An arginine set between a glycine and a glutamate, on a loop just past a short helix, was the landmark of this site. Our target was the probable transcription termination protein NusA from the TACK group, and our binder was an antibody Fv.

The target sequence: MPSIRLTAEEMRYITLFESLTGAVTRDCIIDNKLNRLIFIVKPGDMGLAIGKRGSNVRRLQKMLGKTIEVVEYAEEPEEFIKNSLSPARVRAVKISKSPNGRKIAYVTIEPQDKGLAIGREGKNIARARMIAKRYFDIDHIVVV

The starting design: VH: QVQLQESGPGLVKPSQTLSLTCSFSGFSFDKSEYFVGWIRQPSGKGLEWLAYIDPEGSTAYNPSLKSRLTISKDTSKNQVSLKITSVTAADTAVYFCARIDSIDFDYWGQGTLVTVSS VL: DIQMTQSTSSLSASVGDRVTITCRASQRISGRLAWYQQKPGKAVKLLIYYADNLQSGVPSRFSGSGSGTDYTLTISSLQQEDFATYFCQQSYNYPWTFGQGTKLEIK

Backbone model:
């Protein structure tokens, strides 16, 4: 399992999120550029995290003044990157090394979903890149 | 800031090829994650999506029109073009180009009327 | 093809009214629905994306809701500048398709 160091601020957000939602939460990525928090939750806890009709996410957004996003944890890098590109329908993820030794993930998206994988102003692909770097030291994601 | 403008011939004879150009500004097409697409509206009728193209040249077409449509780009000029071959009176419409942010048309041109008539 | 149906083609209302416009998809579209405003002589304007997200620069009196096949656009207190034609559009499958439009007129 990747070793993730949490700051005091990240731990406070995780504690709040778990207290409100009941979802077991492994990580919180703080994205100040886009004023969002990205919570990484245990497999199977997405429903608790989001709440009925998104109620938990909306409540947290109001409380914190930040956009709240939730991604399901996966042990395998391919599955985790797939989860981080939700709701885009991902066909495949392949991870390889470039000639200079940097890791690159090649993601095949259903053609109709390329725009969703990128997301509004590129924010969805940026989320996937942050997770890939943080957990697996993957330097680039290429959408094919 | 973001602006798109259509230009076209106004009048086209049946069986000819209709050529349209979208000129845009206020965003980078070669360095952004925006797409550009075309929509048309016949007089008094609904909107019909035609095609889009991304900055890498990948395209998508309305399947019902795919055999007659070609979308292309000139990134250095901030232009996207659409060709429709073998036009008929059914192709008479106002033609819009629009920017796509993710899956939605967030900025539209004013539209240009094309009439197909002998 | 996914057919988008706006059952009301024309709707009359007064300034200050709450107005609801409906849109039905012929199959589930997973919230991949946008609302647009069209006025004569003006560029079409995106109002709502992803079913219920307000586009930047759009007044907060506009809101979207719905899921599955049934979606609504609501204007909570109608203003004079809101008289226009409103279209829904799905982006779930190709071809991307639009509703026929609902014209909102002053009473």
């Amino acid at each position: 399992m990747p070793s993730i160091r949490l700051t005091a601020e990240e731990m406070r957000y995780i504690t709040l999120f778990e207290s409100l939602t009941g979802a077991v939460t492994r990580d919180c990525i703080i994205d100040n550029k886009l004023n969002r928090l990205i919570f990484i939750v245990k497999p199977g806890d997405m429903g608790l995290a989001i709440g009925k009709r998104g109620s938990n996410v909306r409540r947290l957004q109001k409380m914190l003044g930040k956009t709240i996003e939730v991604v399901e944890y996966a042990e395998e890098p391919e599955e985790f990157i797939k989860n981080s590109l939700s709701p885009a329908r991902v066909r495949a993820v392949k991870i390889s090394k470039s000639p200079n030794g940097r890791k690159i993930a090649y993601v095949t998206i259903e053609p109709q979903d390329k725009g969703l994988a990128i997301g509004r102003e590129g924010k969805n692909i940026a989320r996937a890149r942050m997770i890939a770097k943080r957990y697996f030291d993957i330097d680039h994601i290429v959408v094919v | 800031q973001v602006q798109l403008q259509e230009s076209g011939p106004g009048l086209v004879k049946p069986s000819q090829t209709l050529s349209l150009t979208c000129s845009f500004s206020g965003f980078s097409f070669d360095k952004s994650e925006y797409f550009v697409g075309w929509i048309r509206q016949p007089s008094g009728k609904g909107l019909e999506w035609l095609a889009y193209i991304d900055p890498e040249g990948s395209t998508a077409y309305n399947p019902s029109l795919k055999s007659r449509l070609t979308i292309s780009k000139d990134t250095s000029k901030n232009q996207v073009s659409l060709k429709i071959t073998s036009v008929t009176a059914a192709d008479t419409a106002v033609y819009f180009c629009a920017r796509i942010d993710s899956i939605d048309f967030d900025y539209w041109g004013q539209g240009t009327l094309v009439t197909v008539s002998s | 093809d996914i057919q988008m149906t706006q059952s009301t083609s024309s709707l009359s209302a007064s300034v200050g009214d709450r107005v609801t416009i409906t849109c039905r998809a012929s199959q589930r579209i997973s919230g991949r629905l946008a609302w647009y405003q069209q006025k004569p002589g003006k560029a079409v304007k995106l109002l709502i994306y992803y079913a219920d997200n307000l586009q930047s620069g759009v007044p907060s009196r506009f809101s979207g809701s719905g899921s599955g096949t049934d979606y609504t656009l609501t204007i909570s207190s109608l203003q004079q500048e809101d008289f226009a034609t409103y279209f829904c559009q799905q982006s779930y499958n190709y071809p991307w398709t639009f509703g026929q439009g609902t014209k909102l007129e002053i009473k």

Every structure and binding effect here was predicted by computation, and none was measured. I'll number each chain sequentially and call binder residues heavy or light; all others are the target's.

That arginine was Arg120, and its neighbor was Glu121. At the start, heavy CDR3 lay across their loop and the helix, heavy Phe35 rested on the helix, and the light chain reached from Arg120 to Arg89.

## Heavy Ile103→Trp

Following heavy Ile103→Trp, the modelled complex was less stable than the starting one. In CDR3, the isoleucine had nestled against Gly115 and Leu116, whereas the tryptophan could not be placed reliably. Perhaps the helix left too little room for it. The starting design remained the current lead.

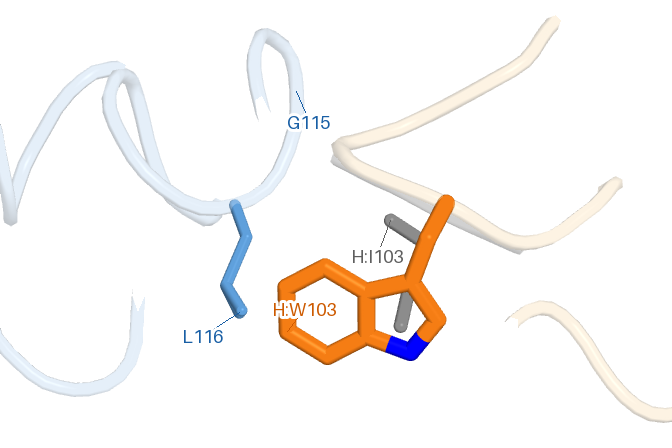
Heavy Ile103→Trp, with the old side chain gray, the new one orange, and target Gly115 and Leu116 blue. In every panel, a dashed line is a polar contact in that particular model; the discussion ignores those that don't recur across predictions.

## Heavy Asp101→Asn

Computationally, the variant carrying heavy Asp101→Asn bound far more favorably than the current lead, and replaced it. This CDR3 aspartate had formed a salt bridge with Arg120, but it also sat near the negative charge of Glu121.

Asparagine, similar in shape but neutral, gave up the bridge. It still leaned on Arg120 and hydrogen-bonded to the Glu121 backbone, and it added a bond to that glutamate's side chain. Relieving the repulsion was probably worth more than the bridge.

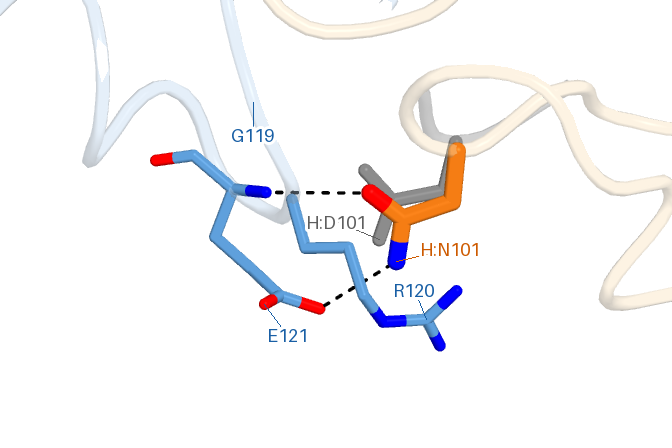
Heavy Asp101→Asn beside target Gly119, Arg120 and Glu121.

## Heavy Glu33→Tyr

Basically, heavy Glu33→Tyr pushed predicted binding upward, and the swap was kept. Here in CDR1, another acid had been lying against Glu121. Tyrosine held that contact without the charge and spread onto Ile118 and Gly122, while neighboring heavy Tyr34 gained packing and a hydrogen bond with Glu121. Less repulsion and broader coverage may both have helped.

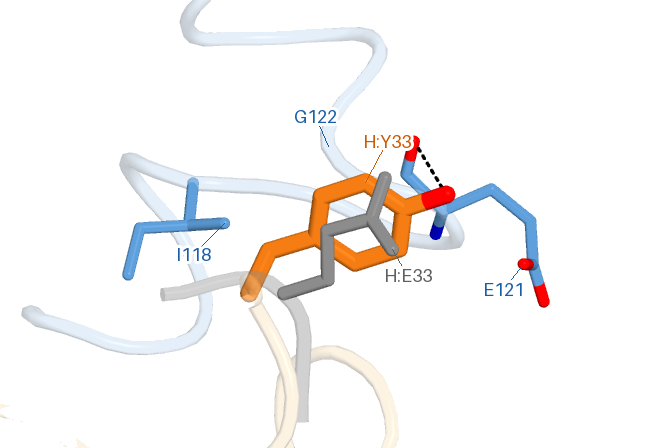
Heavy Glu33→Tyr with target Ile118, Glu121 and Gly122.

## Heavy Tyr34→Phe

When heavy Tyr34→Phe went into the binder, predicted affinity held, and the current lead stayed. Removing the hydroxyl erased that new hydrogen bond, but the ring still rested on Glu121. The bond apparently added little, as often happens when water can serve as a partner instead.

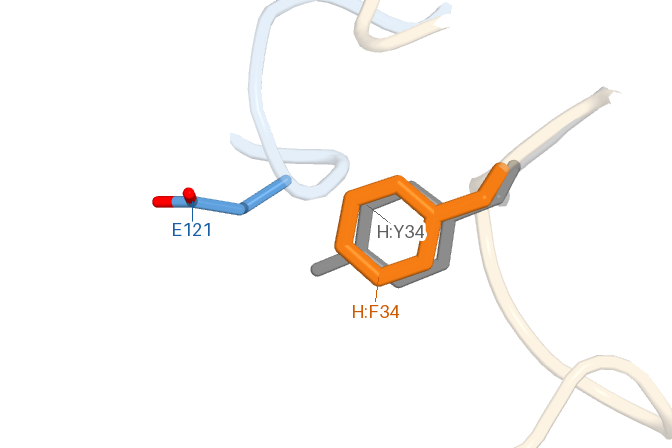
Heavy Tyr34→Phe next to target Glu121.

## Light Tyr92→Phe

When light Tyr92→Phe was introduced, the modelled complex was about as tight, and the swap was set aside. This CDR3 position lost its side-chain hydrogen bond to Arg89 but preserved its packing and backbone bond there. Again, a hydroxyl looked dispensable.

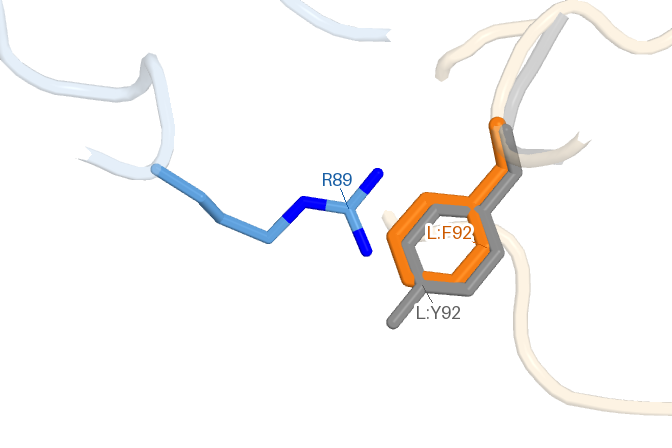
Light Tyr92→Phe next to target Arg89.

## Heavy Asp104→Glu

For heavy Asp104→Glu, predicted binding was steady, so the current lead kept its aspartate. Either acid formed a salt bridge from CDR3 to Arg120, whose long, flexible side chain could presumably accommodate the extra methylene.

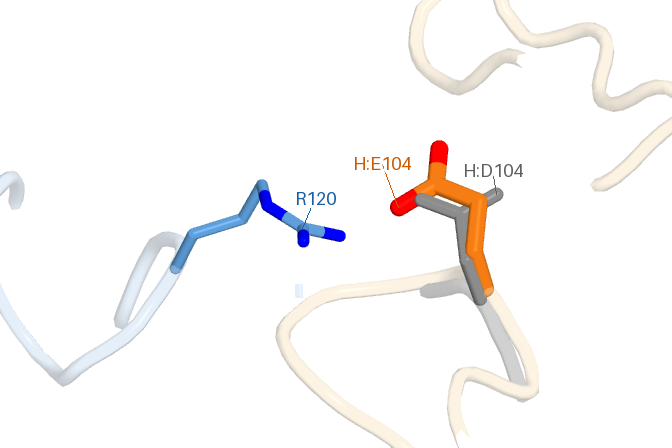
Heavy Asp104→Glu beside target Arg120.

## Heavy Asn101→Tyr

Following heavy Asn101→Tyr, the complex was predicted to be about equally stable, and asparagine stayed. Tyrosine retained the Arg120 contact and the bond to the Glu121 backbone, but traded the bond to that side chain for packing.

Around it, heavy Tyr33 left Ile118 and heavy Tyr34 let go of Glu121, while light Tyr50 met Pro87 and light Asn93 bonded to Arg89. These shifts may have cancelled out. That such different neutral residues fared alike suggested the aspartate's charge had been the problem.

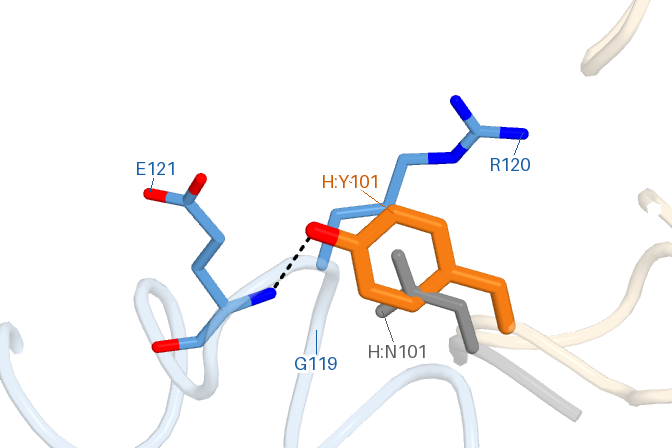
Heavy Asn101→Tyr with target Gly119, Arg120 and Glu121.

## Heavy Ser102→Asp

Computationally, the variant with heavy Ser102→Asp bound less favorably than the current lead and was dropped. The small CDR3 serine had hydrogen-bonded to the Gly115 backbone while touching Gly119 and Arg120.

Aspartate kept the packing and gained a salt bridge to Arg120, and light Asn93 bonded to Arg89. But the Gly115 bond disappeared, and light Tyr50 and light Gln55 both lost hold of Arg120. The new charge pair seemingly could not repay what it disturbed.

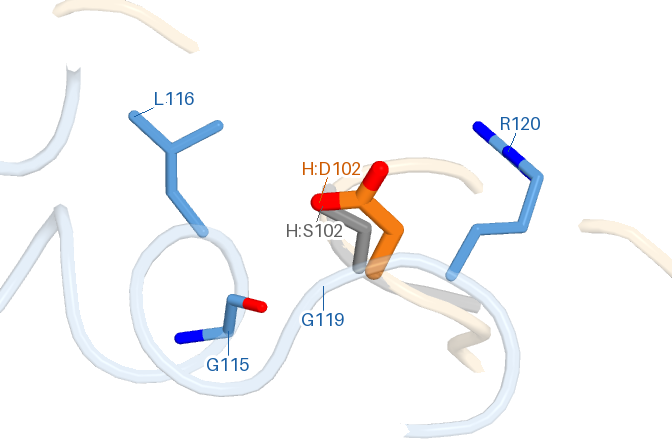
Heavy Ser102→Asp among target Gly115, Leu116, Gly119 and Arg120.

## Light Tyr49→Glu

Light Tyr49→Glu pushed predicted binding downward, so the tyrosine stayed. This framework residue had lain against Arg120. Glutamate still touched the arginine and added a salt bridge, and heavy Asp106 was no longer close to Glu121, yet light Tyr50 lost its Arg120 contact. With heavy Asp104 already supplying a countercharge, the arginine may have been better served by aromatic neighbors.

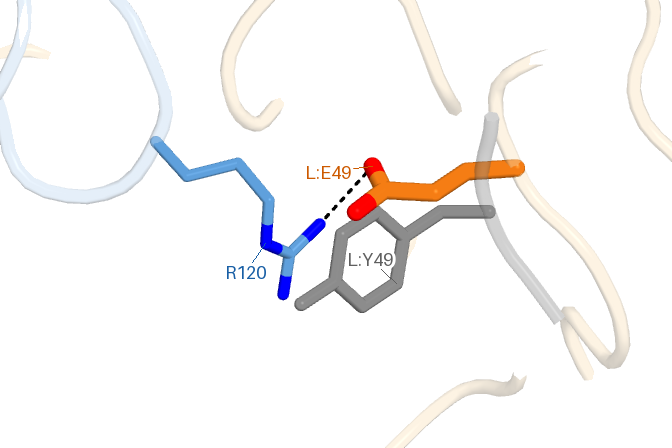
Light Tyr49→Glu beside target Arg120.

## Heavy Ser32→Lys

With heavy Ser32→Lys in the binder, predicted affinity rose, and this variant became the current lead. The CDR1 serine had made no lasting contact with the target, and lysine only grazed Ile118. Meanwhile, heavy Tyr33 slipped off Ile118 and light Tyr50 off Arg120. Those contacts did not explain the gain, though longer-range electrostatics might have contributed.

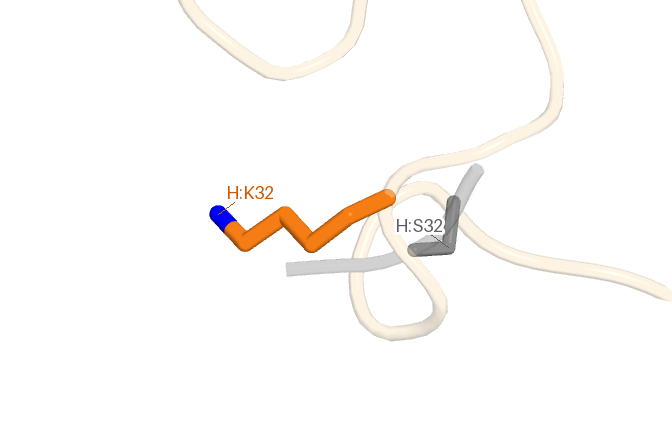
Heavy Ser32→Lys, with no target residue near enough to be drawn.

## Heavy Phe35→Tyr

When heavy Phe35→Tyr was introduced, the modelled complex was weaker, and the swap was discarded. From CDR1, phenylalanine had covered Lys114, Gly115 and Ile118 on the helix. Tyrosine lost Lys114, and light Tyr94 lost its bond to the Pro111 backbone, although light Asn93 gained one to Arg89. The added hydroxyl probably fitted poorly on this closely packed patch.

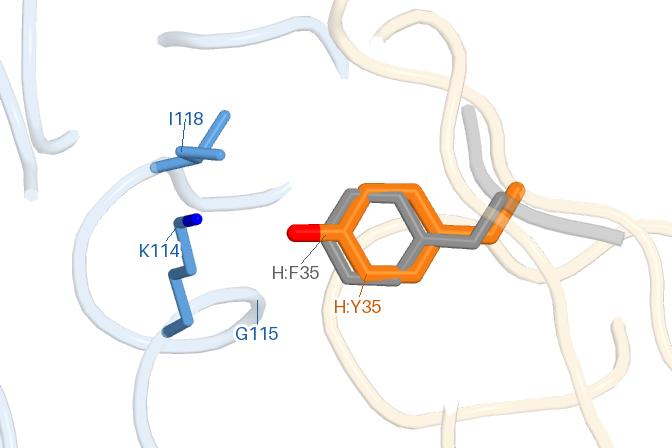
Heavy Phe35→Tyr with target Lys114, Gly115 and Ile118.

## Heavy Tyr33→Arg

For heavy Tyr33→Arg, computed binding was lower, and the current lead stood. You might have expected a salt bridge with Glu121, but arginine merely lay against it. The Gly122 contact vanished, while light Tyr50 returned to Arg120. Since tyrosine had beaten both an acid and a base here, the fit of its neutral ring seemed to matter.

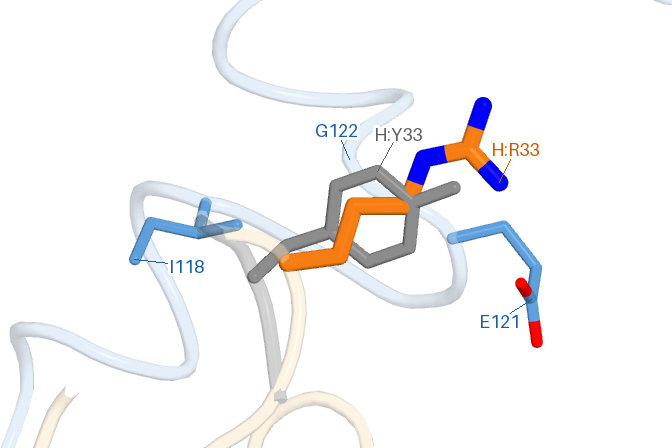
Heavy Tyr33→Arg with target Ile118, Glu121 and Gly122.

## Heavy Asp104→Glu, alongside heavy Lys32

Following heavy Asp104→Glu, now in a design carrying heavy Lys32, predicted stability was again about equal. The salt bridge to Arg120 survived at either side-chain length, and aspartate remained.

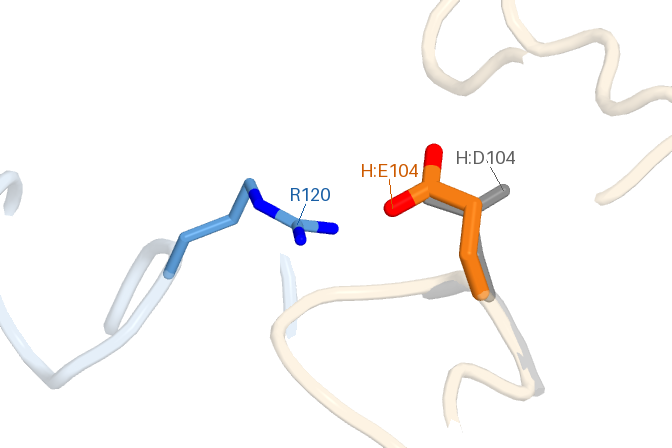
Heavy Asp104→Glu next to target Arg120.

## Heavy Lys32→Asp

Computationally, the variant carrying heavy Lys32→Asp compared unfavorably with the current lead, so lysine stayed. The faint touch on Ile118 disappeared, aspartate found no stable partner, and light Tyr50 regained Arg120. Contacts again said little, but lysine's advantage over both serine and aspartate was consistent with a preference for positive charge.

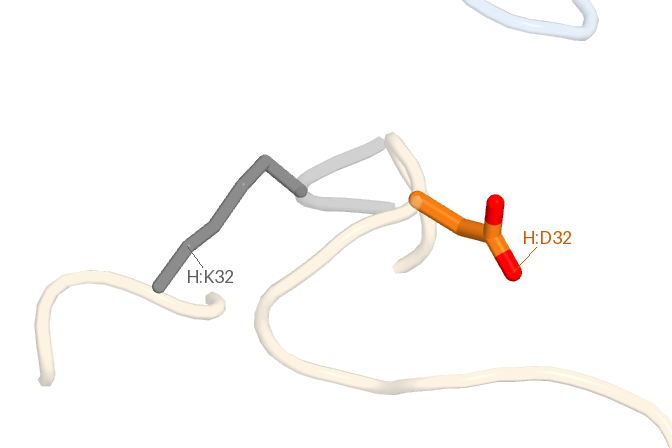
Heavy Lys32→Asp, with no target residue within drawing range.

## What the target asked for

The best design overall was this one: VH: QVQLQESGPGLVKPSQTLSLTCSFSGFSFDKKYYFVGWIRQPSGKGLEWLAYIDPEGSTAYNPSLKSRLTISKDTSKNQVSLKITSVTAADTAVYFCARINSIDFDYWGQGTLVTVSS VL: DIQMTQSTSSLSASVGDRVTITCRASQRISGRLAWYQQKPGKAVKLLIYYADNLQSGVPSRFSGSGSGTDYTLTISSLQQEDFATYFCQQSYNYPWTFGQGTKLEIK

It carried heavy Ser32→Lys/Glu33→Tyr/Asp101→Asn and was predicted to bind far better than the start, through a confidently modelled interface.

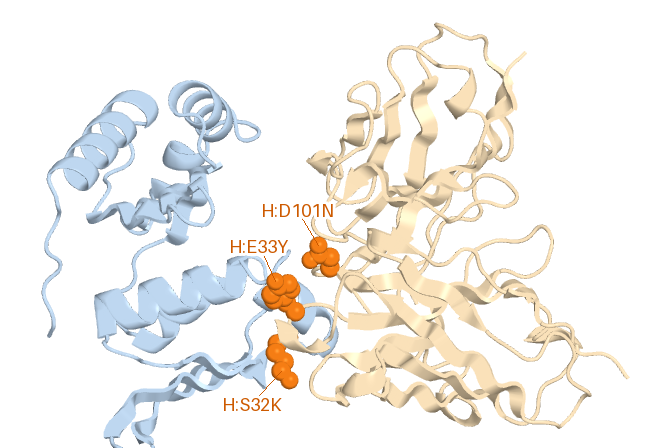
The whole final complex, with the target pale blue, the binder pale orange, and side chains changed from the start as orange spheres.

So what should you take home? Facing Glu121, the predictions favored neutral residues: asparagine or tyrosine at heavy 101, and tyrosine at heavy 33. Around Arg120, they accepted either acid at heavy 104 and favored serine at heavy 102 and tyrosine at light 49. Against the helix, they preferred nonpolar side chains that fitted, heavy Phe35 and heavy Ile103, and at the rim, lysine at heavy 32. At heavy 34 and light 92, the ring served with or without its hydroxyl.

The predictions argued against extra bulk on the helix, either charge at heavy 33, and acids at heavy 32, 101 or 102 or light 49, even where an acid made a salt bridge to Arg120.